Biochemist: A phenylalanine sits on a loop of this target, in a site otherwise rich in arginines. What are the two proteins?

Structural biologist: The target is a membrane protein from Bacillaceae, possibly just one domain of it, and the binder is an 81-residue helical minibinder. Every structure here is a computed prediction, and every outcome is judged from the modelled interface, not measured.

Biochemist: The target sequence is MAELQNCPNCGKLYVHNIFRDVCENCFRAEEKLYDTVSTYLRKRENRTAHIDTVVEQTGVEKALLFKWVKKGRLNLRHFPNLGYPCERCSRVIKEGKVCDECQTSIKTELETIEKINEVKKANHSAERTYKTINTRR

The starting binder, our first reference, is SERRELRRMLAIAEGVLRVARSLPEELSEREVEELRAVMRAARAAVPEEYRSYANVDGDDVEIALDDFETFARDLREALAQ

Computed backbone of the complex, before any changes:
């Protein structure tokens, strides 16, 4: 469980664990910011705030909000308009690992690769360049 | 030690969850107040640096209860490592 690491925020050595991915001082600062955001969002008039509104109203960095959403500390079941970034394009999404556009692009790219491989096997000869299917978007 | 502190906090969080499980799925106002009182006592027993995990503020007790479920889940995961 205990692992000695340098704090990614300030560089100080600290003992890493599932609760602490920064040093003790930075952790306390992050948790104070979490309390500010949580207090804001738990008011019913703020429950559906979009992530940019939360940043504007609390001053808390978007990256921290995403961190807490990913860790389940800010539950999208209760705060549906927060979300987290798509792994490929950084578009804010609410579920899965990639947005719908990236998922479609990945499927198309994979289907194209499979078709190119089938042509290569069937042809056996030198590869013919009909077209290169578009890369992901 | 740190593991002993983690076990103590887990016991606190699970205590809240046990009280919640002993209550009906639909809560009366009295039962909501009883659960909130248990949650406030649990929060006070959690060390200051972890109190944001035992957040009892807000309009809905179910959000606070979800926080205790998340806290317990993360504590179990930390203790399993």
């Amino acid at each position: 469980m205990a692992e000695l690491q340098n704090c990614p925020n300030c560089g100080k050595l600290y003992v890493h664990n599932i609760f602490r991915d920064v040093c003790e001082n930075c952790f306390r600062a992050e948790e104070k910011l979490y309390d500010t955001v949580s207090t804001y969002l738990r008011k019913r008039e703020n429950r559906t705030a979009h992530i940019d509104t939360v940043v504007e109203q609390t001053g808390v960095e978007k990256a921290l909000l995403f961190k807490w959403v990913k860790k389940g500390r800010l539950n999208l079941r209760h705060f549906p308009n927060l979300g987290y970034p798509c792994e490929r394009c950084s578009r804010v999404i609410k579920e899965g690992k990639v947005c719908d556009e990236c998922q479609t692009s990945i499927k198309t790219e994979l289907e194209t690769i499979e078709k190119i491989n089938e042509v290569k096997k069937a042809n056996h000869s030198a590869e013919r360049t009909y077209k290169t299917i578009n890369t992901r978007r | 030690s740190e593991r002993r502190e983690l076990r103590r906090m887990l016991a606190i969080a699970e205590g809240v969850l046990r009280v919640a499980r002993s209550l009906p799925e639909e809560l009366s106002e009295r039962e909501v107040e009883e659960l909130r009182a248990v949650m406030r006592a649990a929060r006070a027993a959690v060390p200051e640096e972890y109190r944001s995990y035992a957040n009892v503020d807000g309009d809905d007790v179910e959000i606070a209860l979800d926080d205790f479920e998340t806290f317990a889940r993360d504590l179990r995961e930390a203790l399993a490592q």

How do they meet?

Structural biologist: That phenylalanine, target F19, is surrounded by Y50 and Y53 from the binder's third helix and F71, D74, L75 and A78 from its fourth. The loop between those helices, with the early part of the fourth, faces target R42, R44 and R47. Each mutant is compared with the reference, the best design so far.

Biochemist: What happens with D to F at position 59, D to E at 66 and R to K at 73?

Structural biologist: The mutant is predicted to bind worse. In the binder's loop, D59 hydrogen-bonds to the backbone of target R44; phenylalanine cannot, and lies against target S38 and R42 instead. Binder D67 loses its salt bridge to R42. In the fourth helix, E66 keeps the aspartate's partners, while K73 drops a hydrogen bond to the backbone of target K71. The blame cannot be divided.

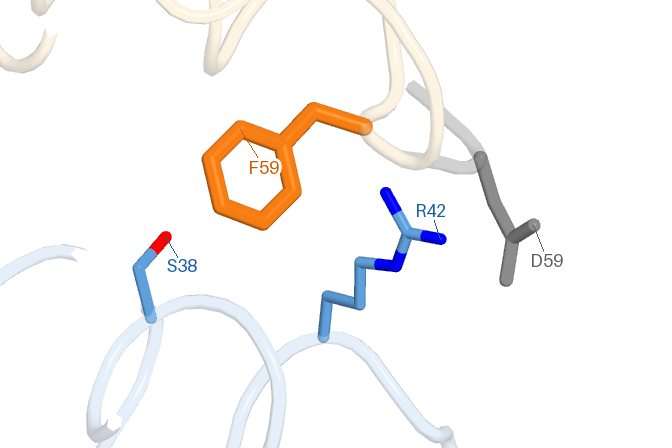
D to F at position 59 near target S38 and R42, with the old binder laid onto the new pose, the old side chain gray, the new orange and target residues blue. Here and below, any dashes link polar atoms that lie close in one sampled model; the description keeps to bonds found in a majority of the models.

Biochemist: And N to E at position 55 with D to N at 60?

Structural biologist: The predicted effect is negative. Binder E55 loses the asparagine's hydrogen bond to target S38. Neutral N60 gives up salt bridges to target R44 and R47, and neighbouring D59 lets go of R44 too, so the charge at 60 may help anchor the loop.

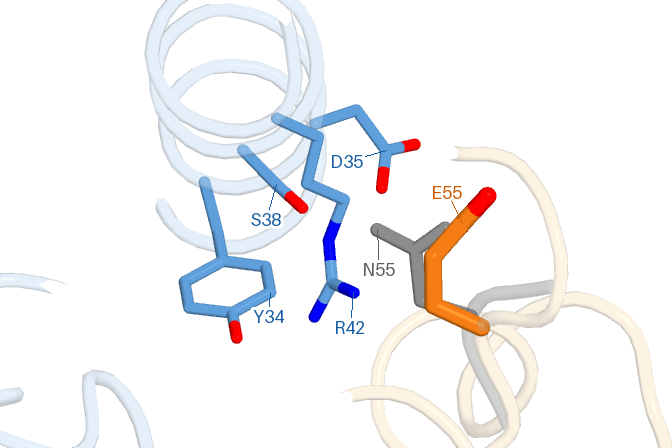
N to E at position 55, with target Y34, D35, S38 and R42.

Biochemist: What about R to K at position 3 and Y to F at 53?

Structural biologist: Predicted binding is about the same. Neither residue at 3, in the first helix, holds a contact. Binder F53 keeps the tyrosine's contacts with target F19 and R73 and adds F27, so the hydroxyl seems dispensable. The reference stays.

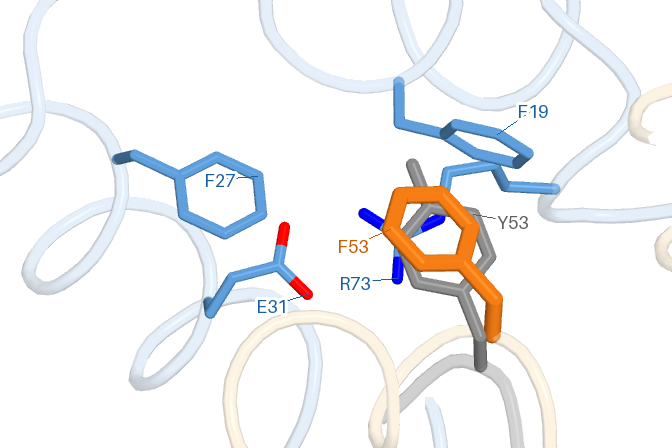
Y to F at position 53, with target F19, F27, E31 and R73.

Biochemist: How about I to T at position 63 and Q to F at 81?

Structural biologist: This is a much poorer predicted binder, with no reliable placement on the target. In the reference, I63 of the fourth helix nestles among target R42, R47, H78 and F79, while terminal Q81 only grazes the target. Losing that packing may matter, but there are no trustworthy new contacts to check.

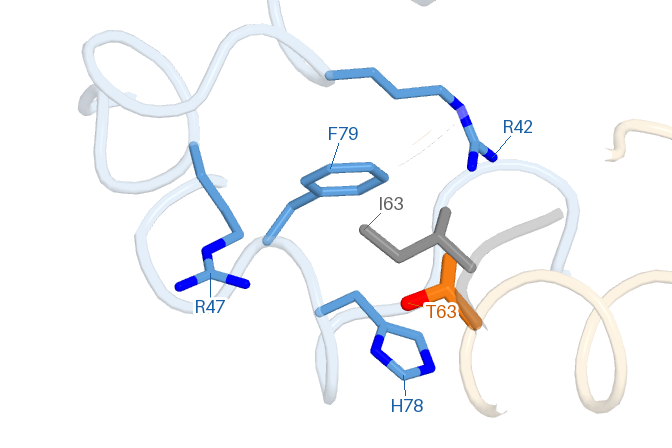
I to T at position 63, with target R42, R47, H78 and F79.

Biochemist: Next, Y to W at position 50 and Y to D at 53?

Structural biologist: The mutant is predicted to bind far worse, and its pose is uncertain. Both binder tyrosines lie against target F19. Enlarging one ring and swapping the other for a small charged group plausibly spoils the fit around it.

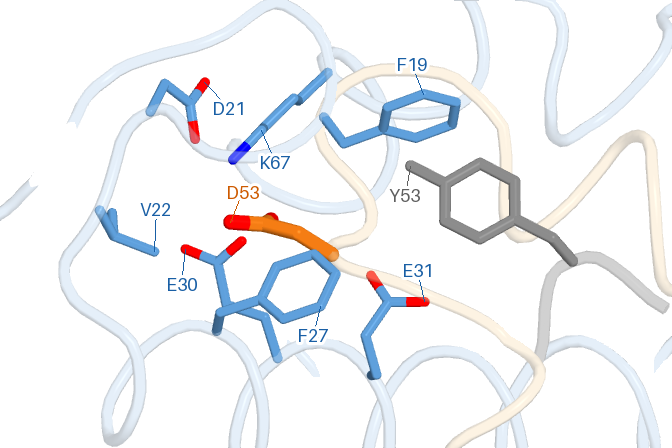
Y to D at position 53, laid onto the reference pose, near target F19, F27, E30 and E31.

Biochemist: What of D to N at position 60 with I to V at 63?

Structural biologist: That gives a poorer predicted binder. N60 again forfeits its salt bridges, and binder D59 again releases target R44. The shorter V63 reaches only target H78. The recurring losses suggest that an amide is a weak substitute for the acid at 60.

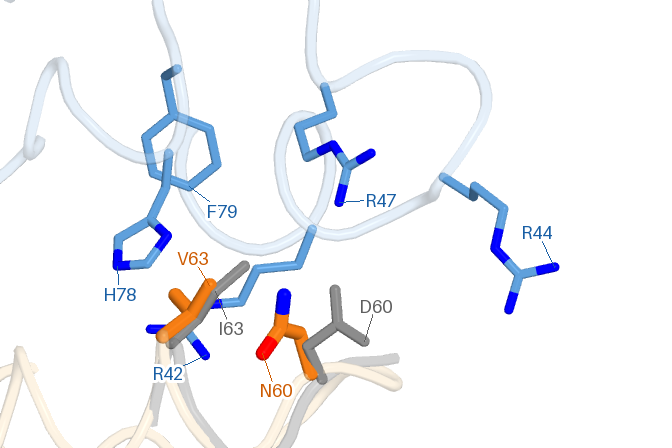
I to V at position 63 and D to N at 60, with target R42, R44, R47 and H78.

Biochemist: And E to A at position 2, Y to R at 53 and D to E at 59?

Structural biologist: The predicted effect is neutral, so none is kept. Binder A2 loses a hydrogen bond to target N17. R53 still lies along target F19 and R73, despite sharing the latter's charge. E59 keeps the bond to target R44's backbone and adds a salt bridge with that residue, but sits near target E45. Gains and losses may cancel.

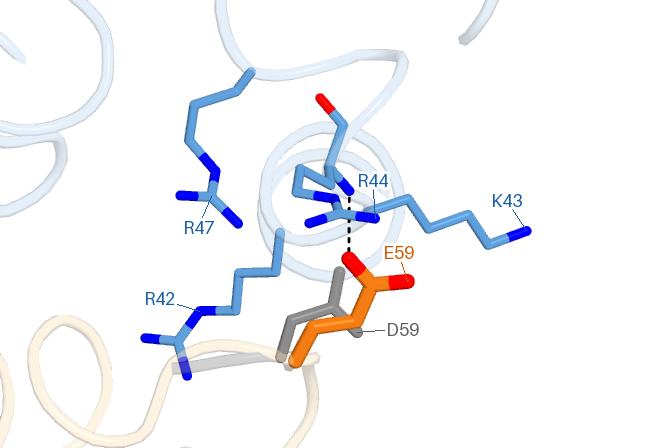
D to E at position 59, with target R42, K43, R44 and R47.

Biochemist: What do I to D at position 63 and D to Y at 74 do?

Structural biologist: This mutant is predicted to bind better and becomes the reference. Binder D63 trades hydrophobic contact with target H78 and F79 for a salt bridge to R47, and its backbone hydrogen-bonds to R42. In the fourth helix, D74 touches only target F19, whereas Y74 spreads across I18, F19, K71 and R73 and bonds to K71's backbone. An acid among arginines and a ring beside hydrophobic residues both make sense, though neither is tested alone.

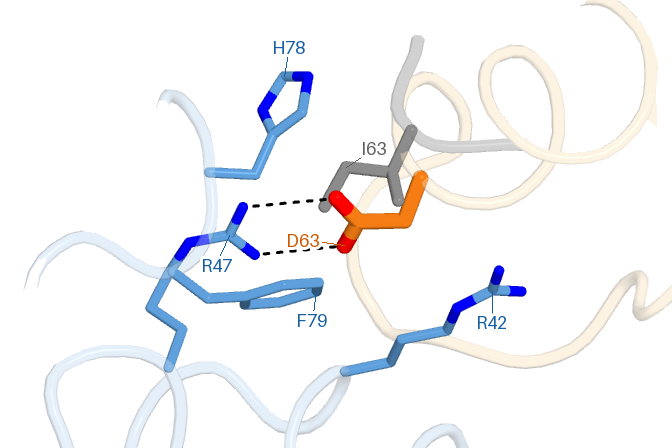
I to D at position 63, with target R42, R47, H78 and F79.

Biochemist: Then N to L at position 55, D to Y at 59 and D to W at 63?

Structural biologist: The predicted effect is strongly negative. Binder L55 loses the hydrogen bonds to target S38 and R42, and Y59 loses those to R42 and R44. W63 covers target R42, R47, H78 and F79 but cannot form the salt bridge. Bulk apparently does not replace this polar network.

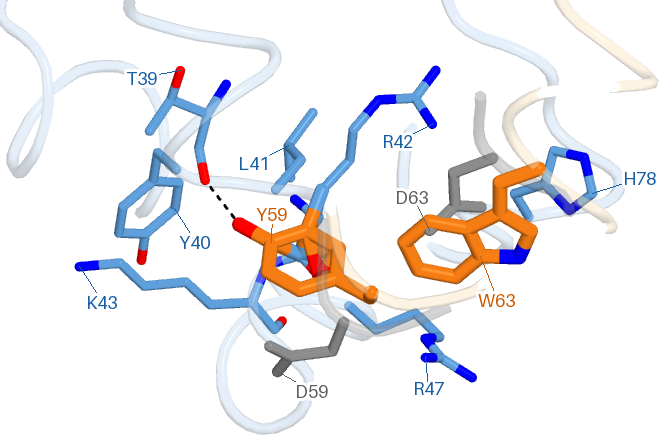
D to Y at position 59 and D to W at 63, near target R42, K43, R47 and H78.

Biochemist: What about Y to F at position 53 with N to R at 55?

Structural biologist: It is a better predicted binder, and both edits carry forward. Binder R55 stretches along target Y34, D35, S38 and R42, forming a salt bridge with D35 and hydrogen bonds with S38 and T39. Binder D57 gains a salt bridge to target R42. F53 stays against target F19 and R73, minus a hydrogen bond. Its earlier appearance in a neutral mutant hints that 55 matters more here.

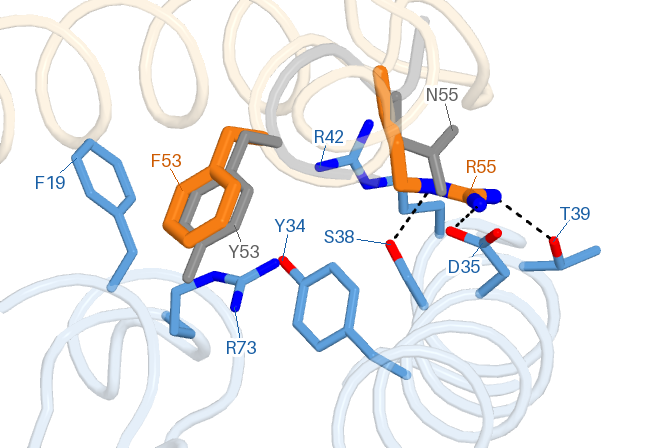
N to R at position 55 and Y to F at 53, with target F19, Y34, D35, S38 and R42.

Biochemist: And V to Q at position 56, D to Q at 60 and R to W at 73?

Structural biologist: It is predicted to bind much worse, and no dependable complex emerges. Binder V56 and R73 only brush the target in the reference, while D60 pairs with target R44 and R47. Removing that charge is a likely contributor, though the other edits could also hurt.

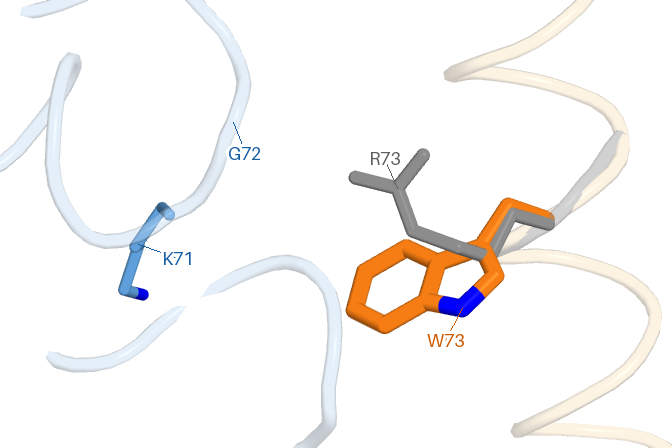
R to W at position 73, laid onto the reference pose, with target K71 and G72.

Biochemist: How do V to K at position 38, A to V at 54 and R to I at 55 fare?

Structural biologist: The predicted effect is positive, making this the reference. Binder positions 38, in the second helix, and 54, in the loop, have no lasting target contact before or after. I55 gives up the salt bridge to target D35 but rests against Y34 and R42, hydrogen-bonding to R42 through its backbone. Removing a positive charge beside R42 may help, but the contacts do not clearly explain the gain.

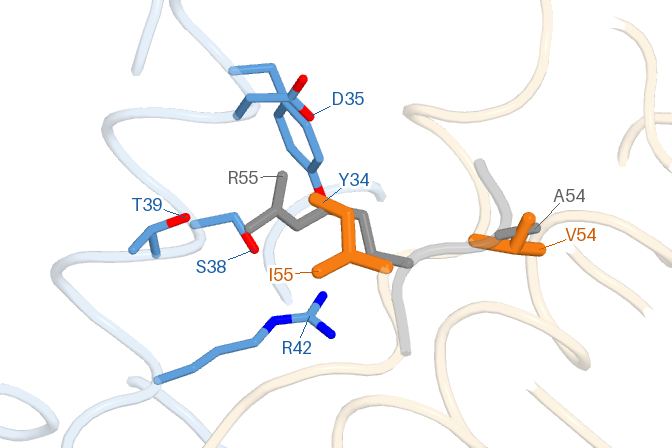
R to I at position 55 and A to V at 54, near target Y34, D35, S38 and R42.

Biochemist: What about D to G at position 57, D to P at 59 and E to N at 77?

Structural biologist: The result is a poorer predicted binder. Position 57 remains marginal, and 77, in the fourth helix, still touches target I18. Binder P59 stays on target R44 but, lacking both a backbone NH and a carboxylate, loses the bonds to the backbones of R42 and R44. Binder D63 also loses its hydrogen bond to R42.

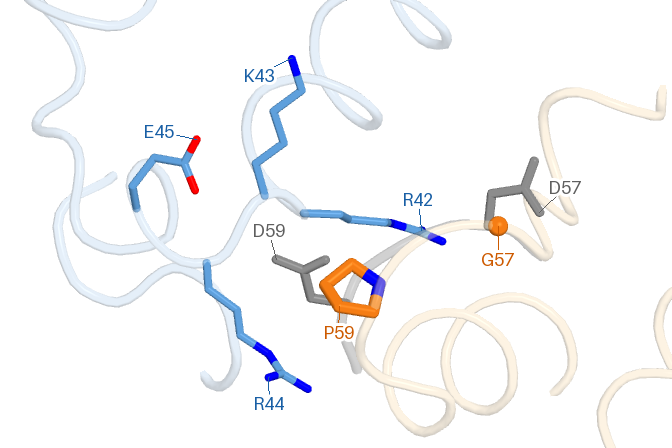
D to P at position 59 and D to G at 57, with target R42, K43, R44 and E45.

Biochemist: And D to I at position 59 with D to N at 63?

Structural biologist: Here the predicted effect is negative and large. Binder I59 merely leans on target R42, with none of the aspartate's hydrogen bonds. N63 abandons target R42 and R47 for H78, and binder I55 loses R42 too. The loop seems to lose its hold on the arginines.

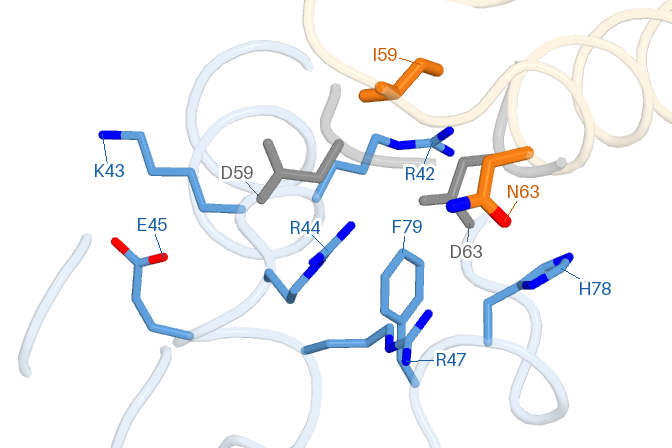
D to I at position 59 and D to N at 63, with target R42, R44, R47 and H78.

Biochemist: What happens with D to N at position 67 and Y to W at 74?

Structural biologist: The mutant is predicted to bind far worse. In the fourth helix, N67 loses the salt bridge to target R42, although binder D63 picks one up. W74 still covers target I18 and F19 but lacks the tyrosine's hydrogen bond to K71's backbone. Either polar loss could be responsible.

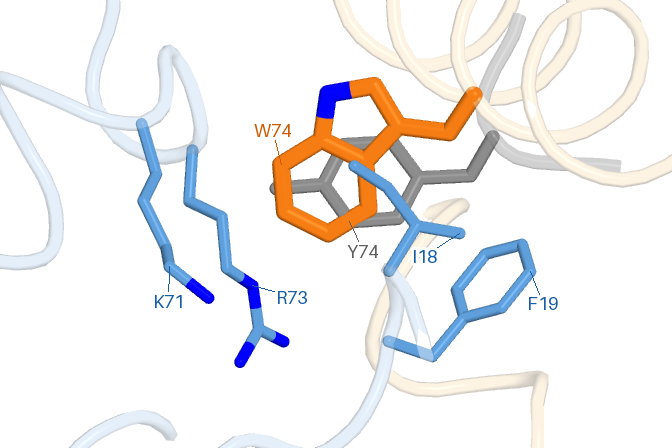
Y to W at position 74, with target I18, F19, K71 and R73.

Biochemist: How about F to L at position 53, Y to E at 74 and E to I at 77?

Structural biologist: This one is a poorer predicted binder. L53 no longer reaches target F27, E74 keeps F19 but loses I18 and K71, and I77 leaves I18. Thinner coverage of this hydrophobic patch is a plausible cause.

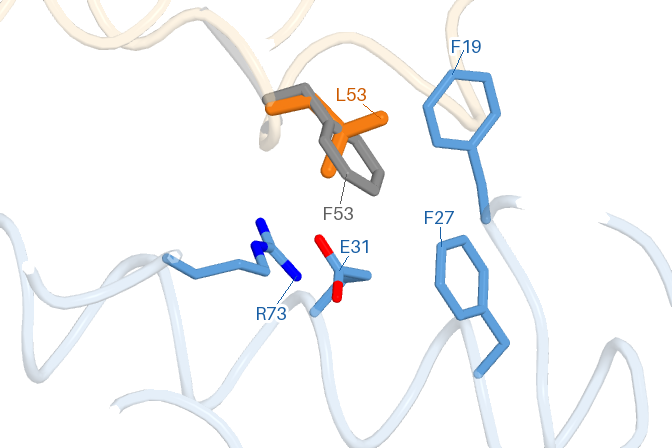
F to L at position 53, with target F19, F27, E31 and R73.

Biochemist: And F to L at position 53 with D to N at 63?

Structural biologist: The predicted effect is strongly negative, with no credible pose to inspect. The edits remove the binder's ring against target F19, F27 and R73 and its charge facing R47, perhaps weakening both regions at once.

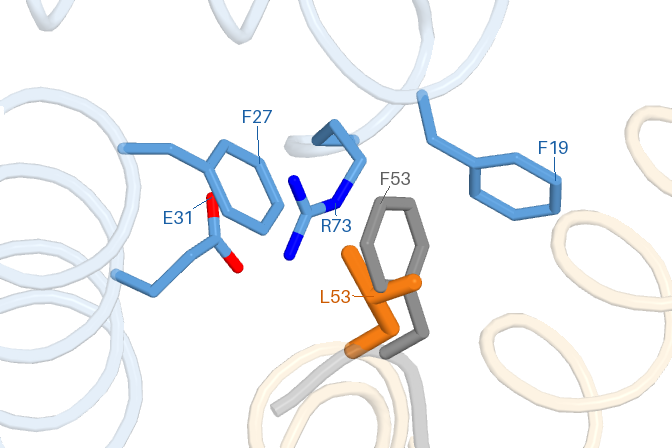
F to L at position 53, laid onto the reference pose, with target F19, F27, E31 and R73.

Biochemist: Which design comes out best overall?

Structural biologist: The standing reference, which differs from the start by K38, F53, V54, I55, D63 and Y74. It is predicted to bind far better than the starting design, with a confidently modelled interface.

Its sequence is SERRELRRMLAIAEGVLRVARSLPEELSEREVEELRAKMRAARAAVPEEYRSFVIVDGDDVEDALDDFETFARYLREALAQ

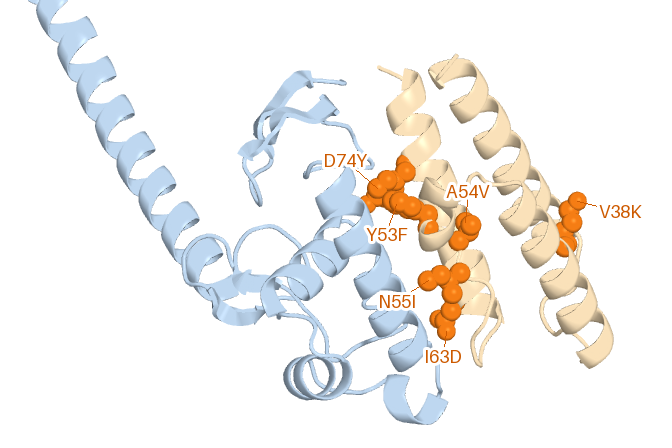
The whole final complex, with the target pale blue, the binder pale orange and side chains that differ from the start as orange spheres.

Biochemist: So what does this target want from a binder?

Structural biologist: Around target I18 and F19, the predictions favor a largely aromatic cradle: binder Y50, F53, F71, L75 and Y74, which also bonds to the backbone of target K71. Position 53 has some latitude, accommodating tyrosine or arginine. Nearby, binder S52 hydrogen-bonds to target E31 and R73.

Facing target R42, R44 and R47, they favor acids at binder positions 59, 60, 63 and 67, with 59 bonding to the target's backbone. At 55, isoleucine against target Y34 and R42 features in the best design, though arginine also appears in an improved mutant.

They disfavor mutants with hydrophobic residues or proline at 59, amides at 60, 63 or 67, leucine or aspartate at 53, or tryptophan or glutamate at 74. Since these edits all come in combinations, the patterns are firmer than any single attribution.